# Tuning a nanobody against an Rrf2 family regulator

The starting design is a nanobody that sits against a largely helical surface of an Rrf2 family transcriptional regulator from Chloroflexota. Every structure and outcome here comes from a prediction model rather than an experiment, so real binding may differ.

Target sequence: MHVPIKVDYAVRALVDISMNSPTGGFVRAADTAERTSIPKAYLAQVLHSLRKAGFVTSTRGPNGGHALALEASSIKLSQIMALLDTSDSLVQCLGDSQSCCQLPSCAQRYVWQNVEQAVYGVLDAVSIADLSRQTLSIRPDAAATYSARKVATG

Starting nanobody: QVQLQESGGGLVQAGGSLRLSCAASGSSIKNKPMGWYRQAPGKQRELLASILARDILVYADSVKDRFTISRDNAKNTVYLQINSLKPEDTAVYYCNSLETDDSDETYDYWGQGTQVTVSS

Predicted starting complex, target first:
């Protein structure tokens, strides 16, 4: 099983915005790209998809950027996977019934359906708020460190 | 390239309900991110609800208790059930499809919209 790079980048971006948004404010895409090591052009594509699905709001201007459109606790990893991995299934047999050589009697298809459901079950239990909290637990000064480092280089 | 056609709008009294339909042609909507938006006169277009792969849903807080998005893959159609309608819900309602090509570029496709008018 393989997590698409788009999903990884989207989760990084959402966690970054959650942790670095000033009170009621916006985070610049360039700052997110630098902190998360996401290529700027690719981050723009990811943020576009996140905005269109209702996870991010954007504002133009000198104080513009991106912010979460929903509470971080309401944004689940299952939703991000469902947005950015639009393949029919995690395994080829599940996505295209013509690819399974023994339909309708294919017993292994049942196993892979259960695996896929288990994966989405795990992803549905984890929010952006959970990841943001876990990041602060690993590095208690992560948000303050990023802000202090940004000011020092500005 | 998908083409989207909304229907089901009209005039309704406050407290009523409507079911909007978005019929897609030219491409399957299965597992594709689809959304419903609305735009009132003089206001920006706002996202109401999205349906993602495996019919995973996202709702704007303003509508989540009153609106329900769903998809019928056999009819290649997305629905928006809008209940407990208020005069503030008066708007043109648009369907949107978010498509990603083989180069990981994303594209928006929009319908022409359907008018919903809520009288008091």
């Amino acid at each position: 099983m393989h997590v698409p790079i788009k999903v990884d980048y989207a989760v990084r971006a959402l966690v970054d915005i959650s942790m670095n948004s000033p009170t009621g404010g916006f985070v610049r895409a360039a700052d997110t790209a630098e902190r998360t090591s996401i290529p700027k052009a690719y981050l723009a594509q990811v943020l576009h998809s996140l905005r269109k699905a209702g996870f991010v709001t954007s504002t133009r201007g000198p104080n513009g950027g991106h912010a979460l459109a929903l509470e971080a606790s309401s944004i689940k990893l299952s939703q991000i996977m469902a947005l950015l991995d639009t393949s029919d299934s995690l395994v080829q047999c599940l996505g295209d019934s013509q690819s399974c050589c023994q339909l309708p009697s294919c017993a292994q298809r049942y196993v892979w359906q259960n695996v896929e459901q288990a994966v989405y079950g795990v992803l549905d239990a984890v929010s952006i708020a959970d990841l943001s909290r876990q990041t602060l637990s690993i590095r208690p000064d992560a948000a303050a460190t990023y802000s202090a480092r940004k000011v020092a280089t500005g | 390239q998908v083409q989207l056609q909304e229907s089901g709008g009209g005039l309704v009294q406050a407290g009523g309900s409507l079911r909007l339909s978005c019929a897609a042609s030219g491409s399957s909507i299965k597992n594709k991110p689809m959304g419903w938006y609305r735009q009132a006169p003089g206001k920006q277009r706002e996202l109401l609800a999205s349906i993602l792969a495996r019919d995973i849903l996202v709702y704007a807080d303003s509508v989540k208790d009153r609106f329900t998005i769903s998809r019928d893959n056999a009819k290649n159609t997305v629905y928006l059930q809008i209940n407990s309608l208020k005069p503030e819900d008066t708007a043109v309602y648009y369907c949107n499809s978010l498509e990603t090509d083989d180069s990981d570029e994303t594209y928006d496709y929009w319908g022409q919209g359907t008018q919903v008018t809520v009288s008091s």

Residues are numbered sequentially along each chain, without an antibody numbering scheme.

In CDR2, the nanobody's Leu52, Ala53 and Ile56 gather around the target's Ala82, while Arg54 forms a salt bridge with target Glu116 and Val58 rests on target Phe55. From CDR1, Pro33 lies against target Leu83 and Thr86. From CDR3, Leu98 and Asp108 meet target Lys52, and Asp104 reaches target Lys6.

Each mutant is compared with the parent sequence, meaning the best design up to that point.

## Leu52Asn/Arg54Lys/Leu57Ile

Leu52Asn/Arg54Lys/Leu57Ile underperforms the parent sequence in silico by a wide margin, and the model cannot place it reliably. In the parent, Leu52 covers the target's Gln79, Ala82 and Leu83, a mostly nonpolar patch that probably suits asparagine poorly. Lysine keeps the charge of Arg54 but lacks the flat guanidinium group that may help it meet target Glu116 and Tyr120. Leu57 bonds to target Gln79 through its backbone, which isoleucine could in principle still do.

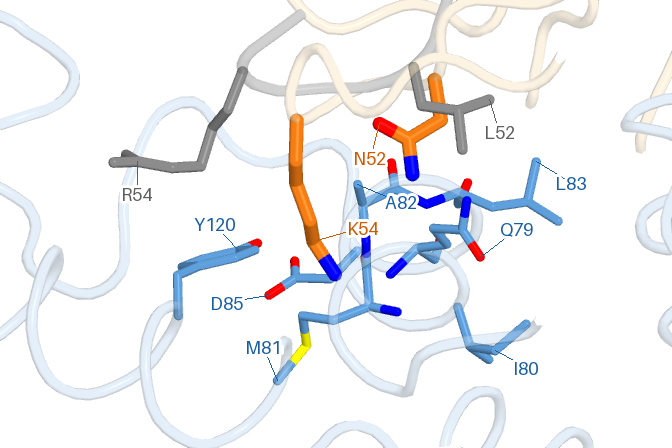
Arg54Lys and Leu52Asn, overlaid on the parent's pose near target Gln79, Ala82, Leu83 and Tyr120, with old side chains in gray, new ones in orange and target residues in blue. The close-ups each come from a single predicted structure, whose polar contacts are dashed; the text goes by what most predictions agree on, which may be fewer bonds.

## Arg54Val/Ile56Met/Val58Ala/Leu98Tyr

The mutant Arg54Val/Ile56Met/Val58Ala/Leu98Tyr also falls far short in silico, with no trustworthy pose. Valine cannot form the salt bridge to target Glu116, and alanine offers target Phe55 less surface than Val58 does. Methionine reshapes the side chain lying across target Ser78, Gln79, Ala82 and Tyr120, while tyrosine adds bulk beside target Ser49 and Lys52. Any of these could be responsible.

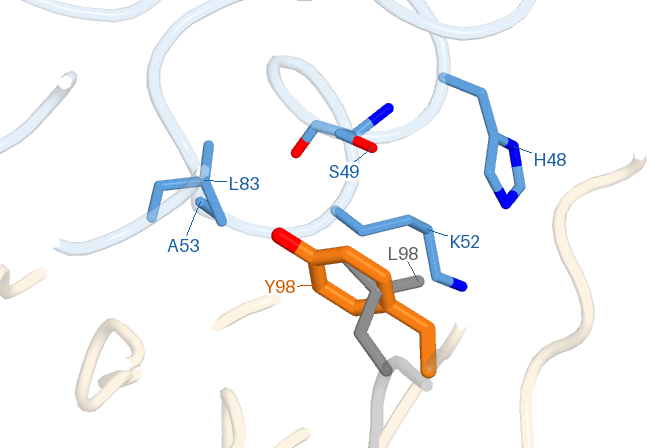
Leu98Tyr, overlaid on the parent's pose beside target Ser49, Lys52 and Ala53.

## Pro33Phe/Ser50Asp/Asp108Asn

With Pro33Phe/Ser50Asp/Asp108Asn, the nanobody underperforms badly in silico and has no dependable placement. Ser50 donates a hydrogen bond to the backbone of target Ala53, and a charged aspartate there would plausibly be costly to bury. Asparagine gives up the salt bridge between Asp108 and target Lys52, and phenylalanine puts a large ring where proline meets target Leu83 and Thr86.

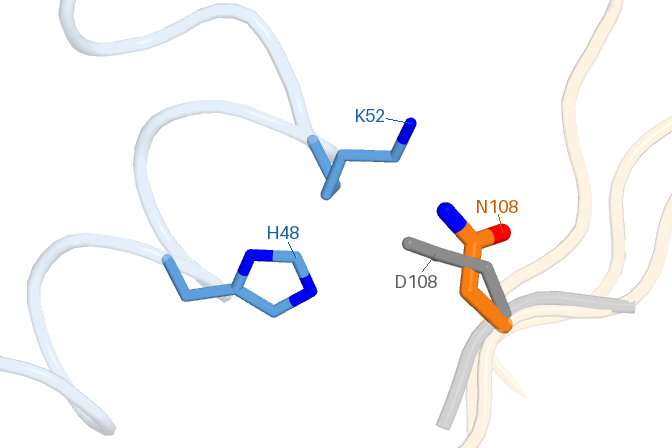
Asp108Asn, overlaid on the parent's pose near target His48 and Lys52.

## Ser50Gly/Ile56Leu/Thr106Val/Asp108Glu

Ser50Gly/Ile56Leu/Thr106Val/Asp108Glu underperforms heavily in silico, and its position on the target is uncertain. Glycine removes the side chain facing target Ala53, leucine moves the branch point of Ile56, and glutamate lengthens the partner of target Lys52. Thr106 only grazes target Lys6, His48 and Ser49. Each change looks modest, but together they may spoil the fit.

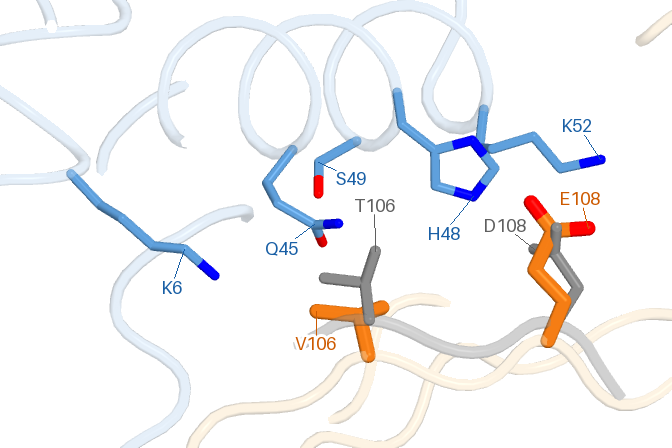
Thr106Val and Asp108Glu, overlaid on the parent's pose near target Lys6, His48, Ser49 and Lys52.

## Pro33Arg/Ala53Pro/Leu57Thr/Glu99Tyr

Pro33Arg/Ala53Pro/Leu57Thr/Glu99Tyr outperforms the parent sequence in silico. Arg33 trades proline's packing for a hydrogen bond to the backbone of target Lys52, while the framework's Tyr37 loses its bond to that backbone. Pro53 still rests on target Ala82 but lacks the amide hydrogen for alanine's backbone bond. Thr57 keeps the backbone bond to target Gln79, and Tyr99 has no stable contact.

Elsewhere, the nanobody's Asp104 gains a salt bridge with target Lys6, and its Asp61 comes near the like-charged target Glu71. No single mutation can take the credit, and all four enter the new parent sequence.

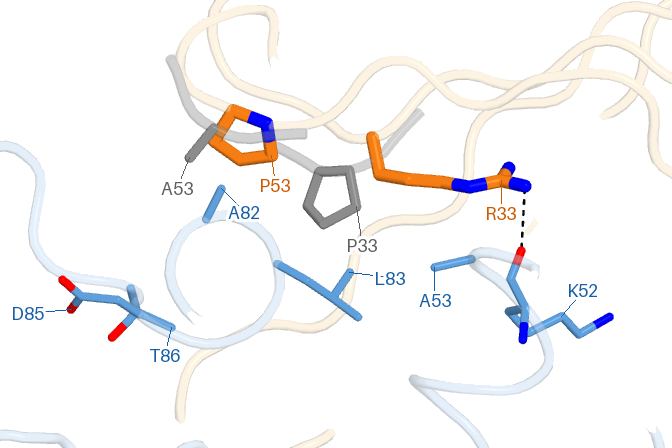
Pro33Arg and Ala53Pro, with target Lys52, Ala82, Leu83 and Thr86.

## Arg54Ala/Tyr59Ser/Asp104Ile

Against the new parent, Arg54Ala/Tyr59Ser/Asp104Ile underperforms sharply in silico and yields no reliable pose. Arg54 is well connected in this parent, pairing with target Glu116 and hydrogen bonding to target Tyr120 and the backbone of target Asp88. Alanine can do none of this. Isoleucine likewise removes the salt bridge from Asp104 to target Lys6. These losses seem likelier causes than shortening Tyr59, which only brushes target Leu70.

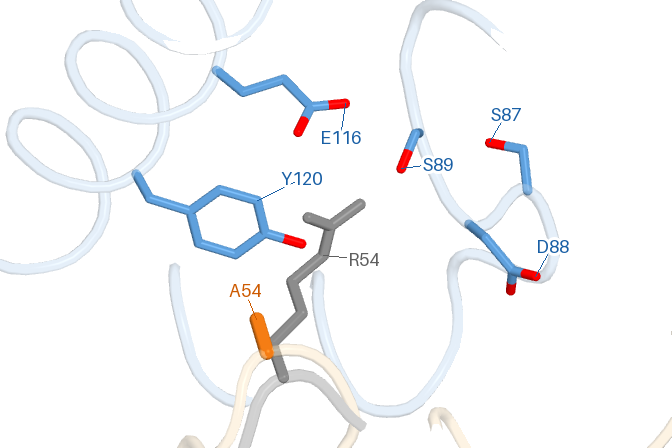
Arg54Ala, with target Asp88, Glu116 and Tyr120.

## Leu52Gly/Thr57Leu/Asp104Glu

A large drop in silico follows Leu52Gly/Thr57Leu/Asp104Glu, which the model cannot dock with confidence. Glycine strips away the side chain covering target Gln79 and Leu83, probably leaving a gap. The other mutations look milder: leucine at 57 already made the backbone bond to target Gln79 in the starting design, and glutamate at 104 keeps a negative charge for target Lys6, though with a longer reach.

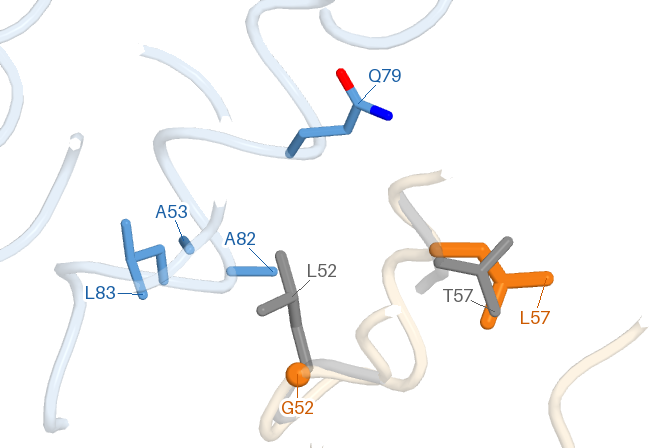
Leu52Gly and Thr57Leu, overlaid on the parent's pose near target Gln79, Ala82 and Leu83.

## Lys32Arg/Thr106Ser/Tyr107Pro

In silico, Lys32Arg/Thr106Ser/Tyr107Pro outperforms the parent sequence. None of the new side chains holds a lasting contact with the target, and of the old ones only Thr106 brushed it, at His48.

The pose shifts, however. The nanobody's Arg33 leaves target Lys52 and hydrogen bonds to the backbone of target Ala82, Leu83 and Asp85. This is the end of a helix, where exposed carbonyl oxygens are natural partners for arginine. Ser50 loses its bond to target Ala53, and Leu98 comes off target Lys52. The mutations may act indirectly through loop shape, and all three are carried forward.

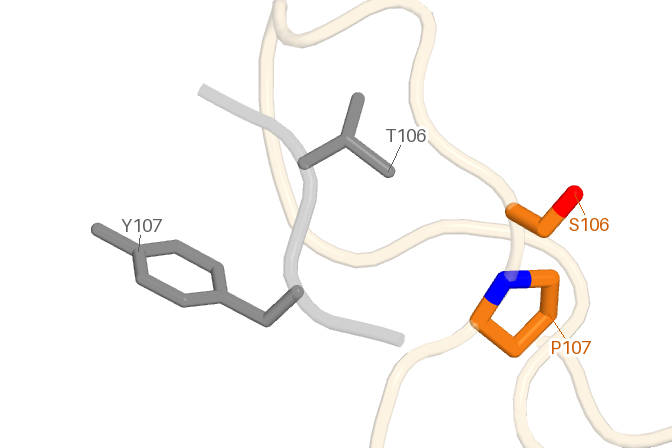
Thr106Ser and Tyr107Pro, with the old binder overlaid on the new pose and no target residue near enough to draw.

## Asn31Asp/Arg33Pro/Tyr99Asp

Asn31Asp/Arg33Pro/Tyr99Asp performs about on par in silico, so the parent sequence stays. Proline gives up Arg33's backbone bonds and its packing on target Leu83. Tyr99, which in this parent lies on target Lys52 and bonds to the backbone of target Leu83, becomes an aspartate that only skims Lys52. Position 31 has no regular contact either way.

New contacts from the framework's Asp61 to target Leu70 and the backbone of Glu71 may compensate. The tie suggests that Arg33 and Tyr99, however well placed, are not indispensable.

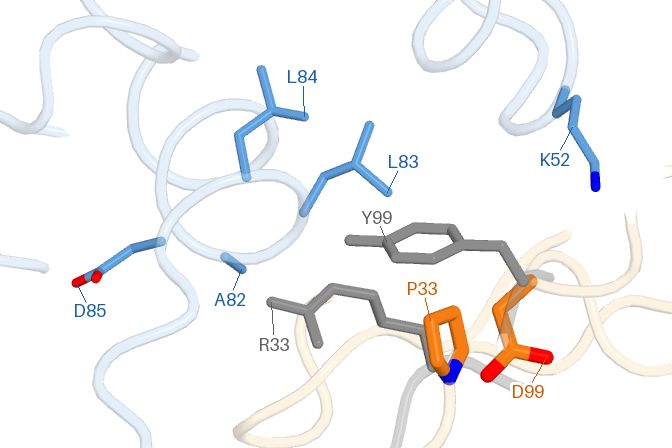
Arg33Pro and Tyr99Asp, with target Lys52, Ala82, Leu83 and Asp85.

## Leu52Lys/Ile56His/Tyr99Trp/Asp104Gly

Leu52Lys/Ile56His/Tyr99Trp/Asp104Gly greatly underperforms in silico and adopts a different pose. The nanobody's Lys52 abandons leucine's patch for a salt bridge with target Asp85 and hydrogen bonds to target Tyr120 and the Ser87 backbone. His56 sits on target Glu116 and Tyr120, away from Ser78, Gln79 and Ala82. Trp99 hardly reaches target Leu83, and position 104 has no stable contact before or after. The new polar bonds apparently cannot replace nonpolar packing around target Ala82.

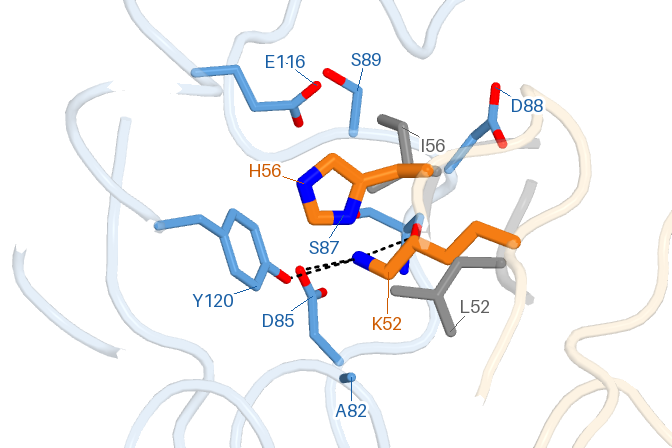
Leu52Lys and Ile56His, with the old binder overlaid on the new pose near target Ala82, Asp85, Ser87, Glu116 and Tyr120.

## Asn31Asp/Pro53Ala/Ser103Gly/Pro107Ile

The combination Asn31Asp/Pro53Ala/Ser103Gly/Pro107Ile underperforms in silico. Asp31 now lies near the like-charged target Asp88, and Arg54 loses its hydrogen bond to target Tyr120, although the nanobody's Asp102 gains contact with target Thr86. Ala53 rests on target Ala82 as proline did, and positions 103 and 107 stay clear of the target. Removing prolines and adding glycine may loosen the loops. Charge repulsion could contribute in this setting, but Asn31Asp also appeared in the mutant that tied.

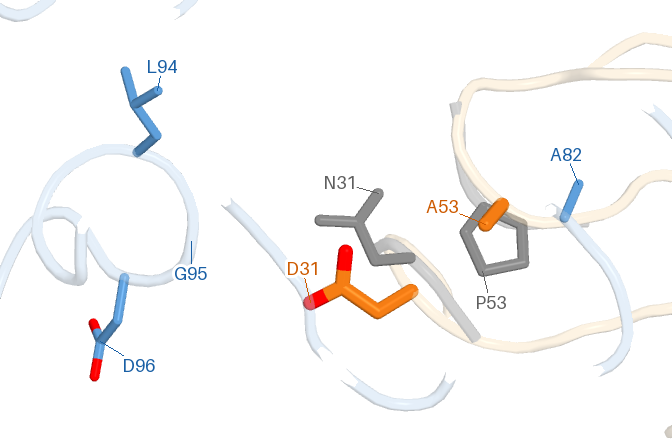
Pro53Ala and Asn31Asp, with target Ala82, Leu94, Gly95 and Asp96.

## Asn31Asp/Ser50Ile/Thr100Ser

Asn31Asp/Ser50Ile/Thr100Ser outperforms its parent in silico and becomes the new parent sequence. The mutated residues' own contacts do not explain why: positions 31 and 100 have no consistent partner, and Ile50 touches target Ala53 as lightly as serine did.

The gains appear elsewhere in CDR3. Tyr99 hydrogen bonds to the backbone of target Ser49, Asp104 bonds to Ser49 as well, and Glu105 bonds to target His48. The loop may be settling better against this helix. Asn31Asp has now accompanied a tie, a loss and a gain, so its own effect is unclear.

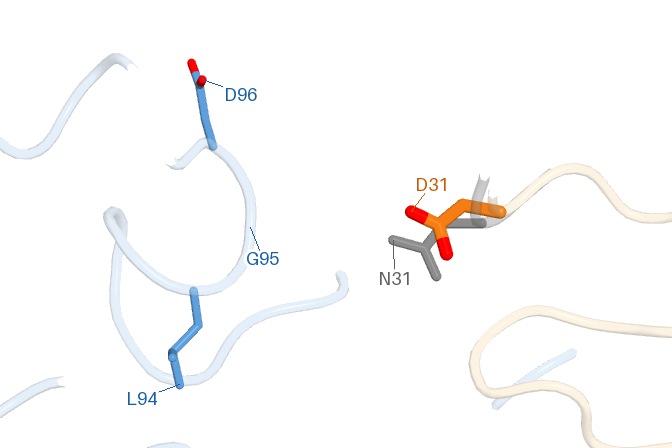
Asn31Asp, with target Leu94, Gly95 and Asp96.

## Ile56Met/Tyr59Leu/Asp104Asn

With Ile56Met/Tyr59Leu/Asp104Asn, the design underperforms in silico. Met56 keeps target Ser78 and Tyr120 but loses Gln79 and Ala82, suggesting that isoleucine's shape fills this spot better. Neutral Asn104 gives up the salt bridge to target Lys6 and the bond to Ser49, resting instead on target His48, where Glu105 loses its packing. Leu59 stays peripheral, grazing target Leu70 and Ser74.

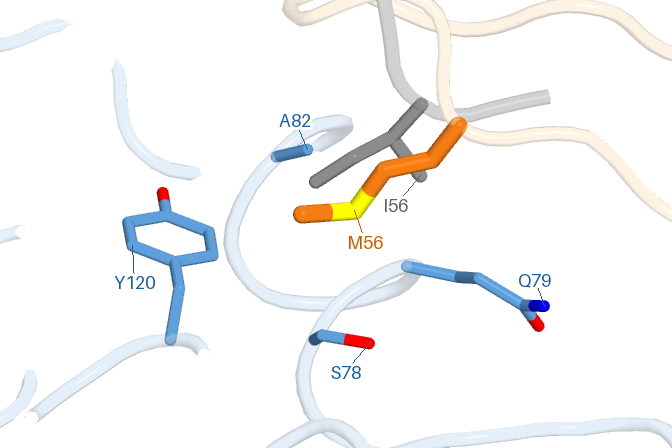
Ile56Met, with target Ser78, Gln79, Ala82 and Tyr120.

## Arg33Thr/Leu52Trp/Tyr59Phe

Arg33Thr/Leu52Trp/Tyr59Phe underperforms severely in silico, leaving no credible pose. Threonine is too short to reproduce Arg33's backbone bonds, but an earlier mutant lost those and held level. Tyr59 makes only glancing contact with target Leu70. Suspicion therefore falls on tryptophan, which is nonpolar but probably too large for leucine's place against target Gln79, Ala82 and Leu83.

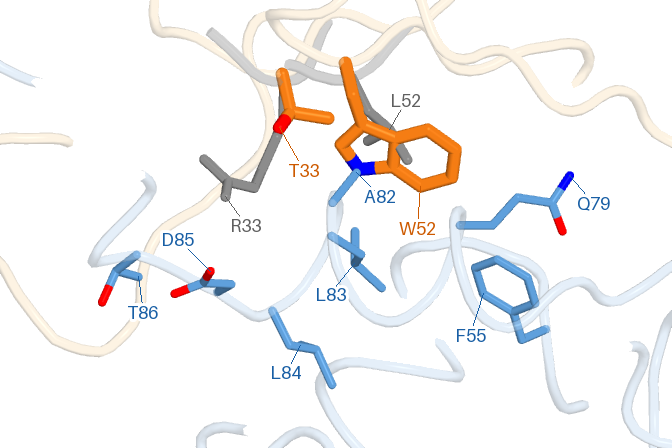
Leu52Trp and Arg33Thr, overlaid on the parent's pose near target Gln79, Ala82, Leu83 and Asp85.

## Val58Tyr/Asp104His/Glu105Ile

In silico, Val58Tyr/Asp104His/Glu105Ile trails far behind the parent sequence and cannot be placed with confidence. Tyrosine may crowd the space where Val58 meets target Phe55 and Gln79. Histidine removes the negative charge paired with target Lys6, and isoleucine cannot make Glu105's hydrogen bond to target His48, so both sides of the interface are probably disturbed.

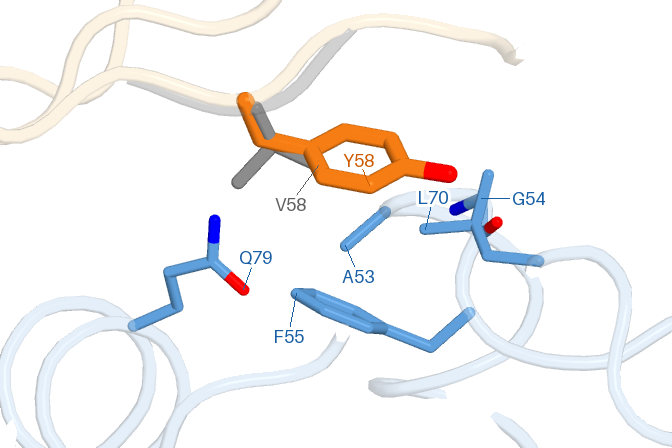
Val58Tyr, overlaid on the parent's pose near target Phe55, Leu70 and Gln79.

## The final design

The best design combines Pro33Arg/Ala53Pro/Leu57Thr/Glu99Tyr, Lys32Arg/Thr106Ser/Tyr107Pro and Asn31Asp/Ser50Ile/Thr100Ser. It far outperforms the starting nanobody in silico, with a confidently predicted interface.

Final nanobody: QVQLQESGGGLVQAGGSLRLSCAASGSSIKDRRMGWYRQAPGKQRELLAIILPRDITVYADSVKDRFTISRDNAKNTVYLQINSLKPEDTAVYYCNSLYSDDSDESPDYWGQGTQVTVSS

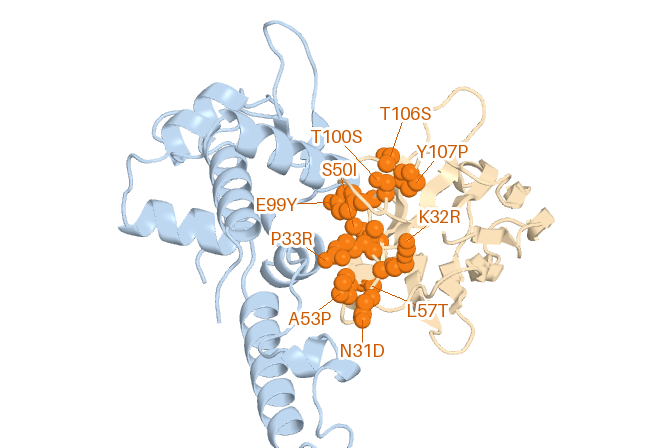
The whole final complex, with the target in pale blue, the binder in pale orange and side chains that differ from the start as orange spheres.

## What this target wants from a binder

The predictions favor medium-sized, branched, nonpolar side chains at the center: binder Leu52 and Ile56 around target Gln79 and Ala82, and Val58 on target Phe55. Beside them, they favor Arg54 against target Glu116 and Tyr120. Every mutant that alters one of these positions underperforms, although each also carries other mutations.

In CDR3, the predictions favor acidic and hydrogen-bonding groups: Asp104 for target Lys6 and Ser49, Glu105 for His48, and Ser106 for Lys52. Tyr99 lies across target Ser49, Lys52 and Leu83, and Arg33 in CDR1 bonds to the backbone around Leu83, though this pair seems more replaceable.

The changes to avoid, by these predictions, are shrinking, enlarging or adding polarity to the nonpolar CDR2 core, and replacing Arg54 or Asp104, even with similar residues. The modelled gains come from keeping those residues while varying their neighbors, including loop positions with little target contact of their own.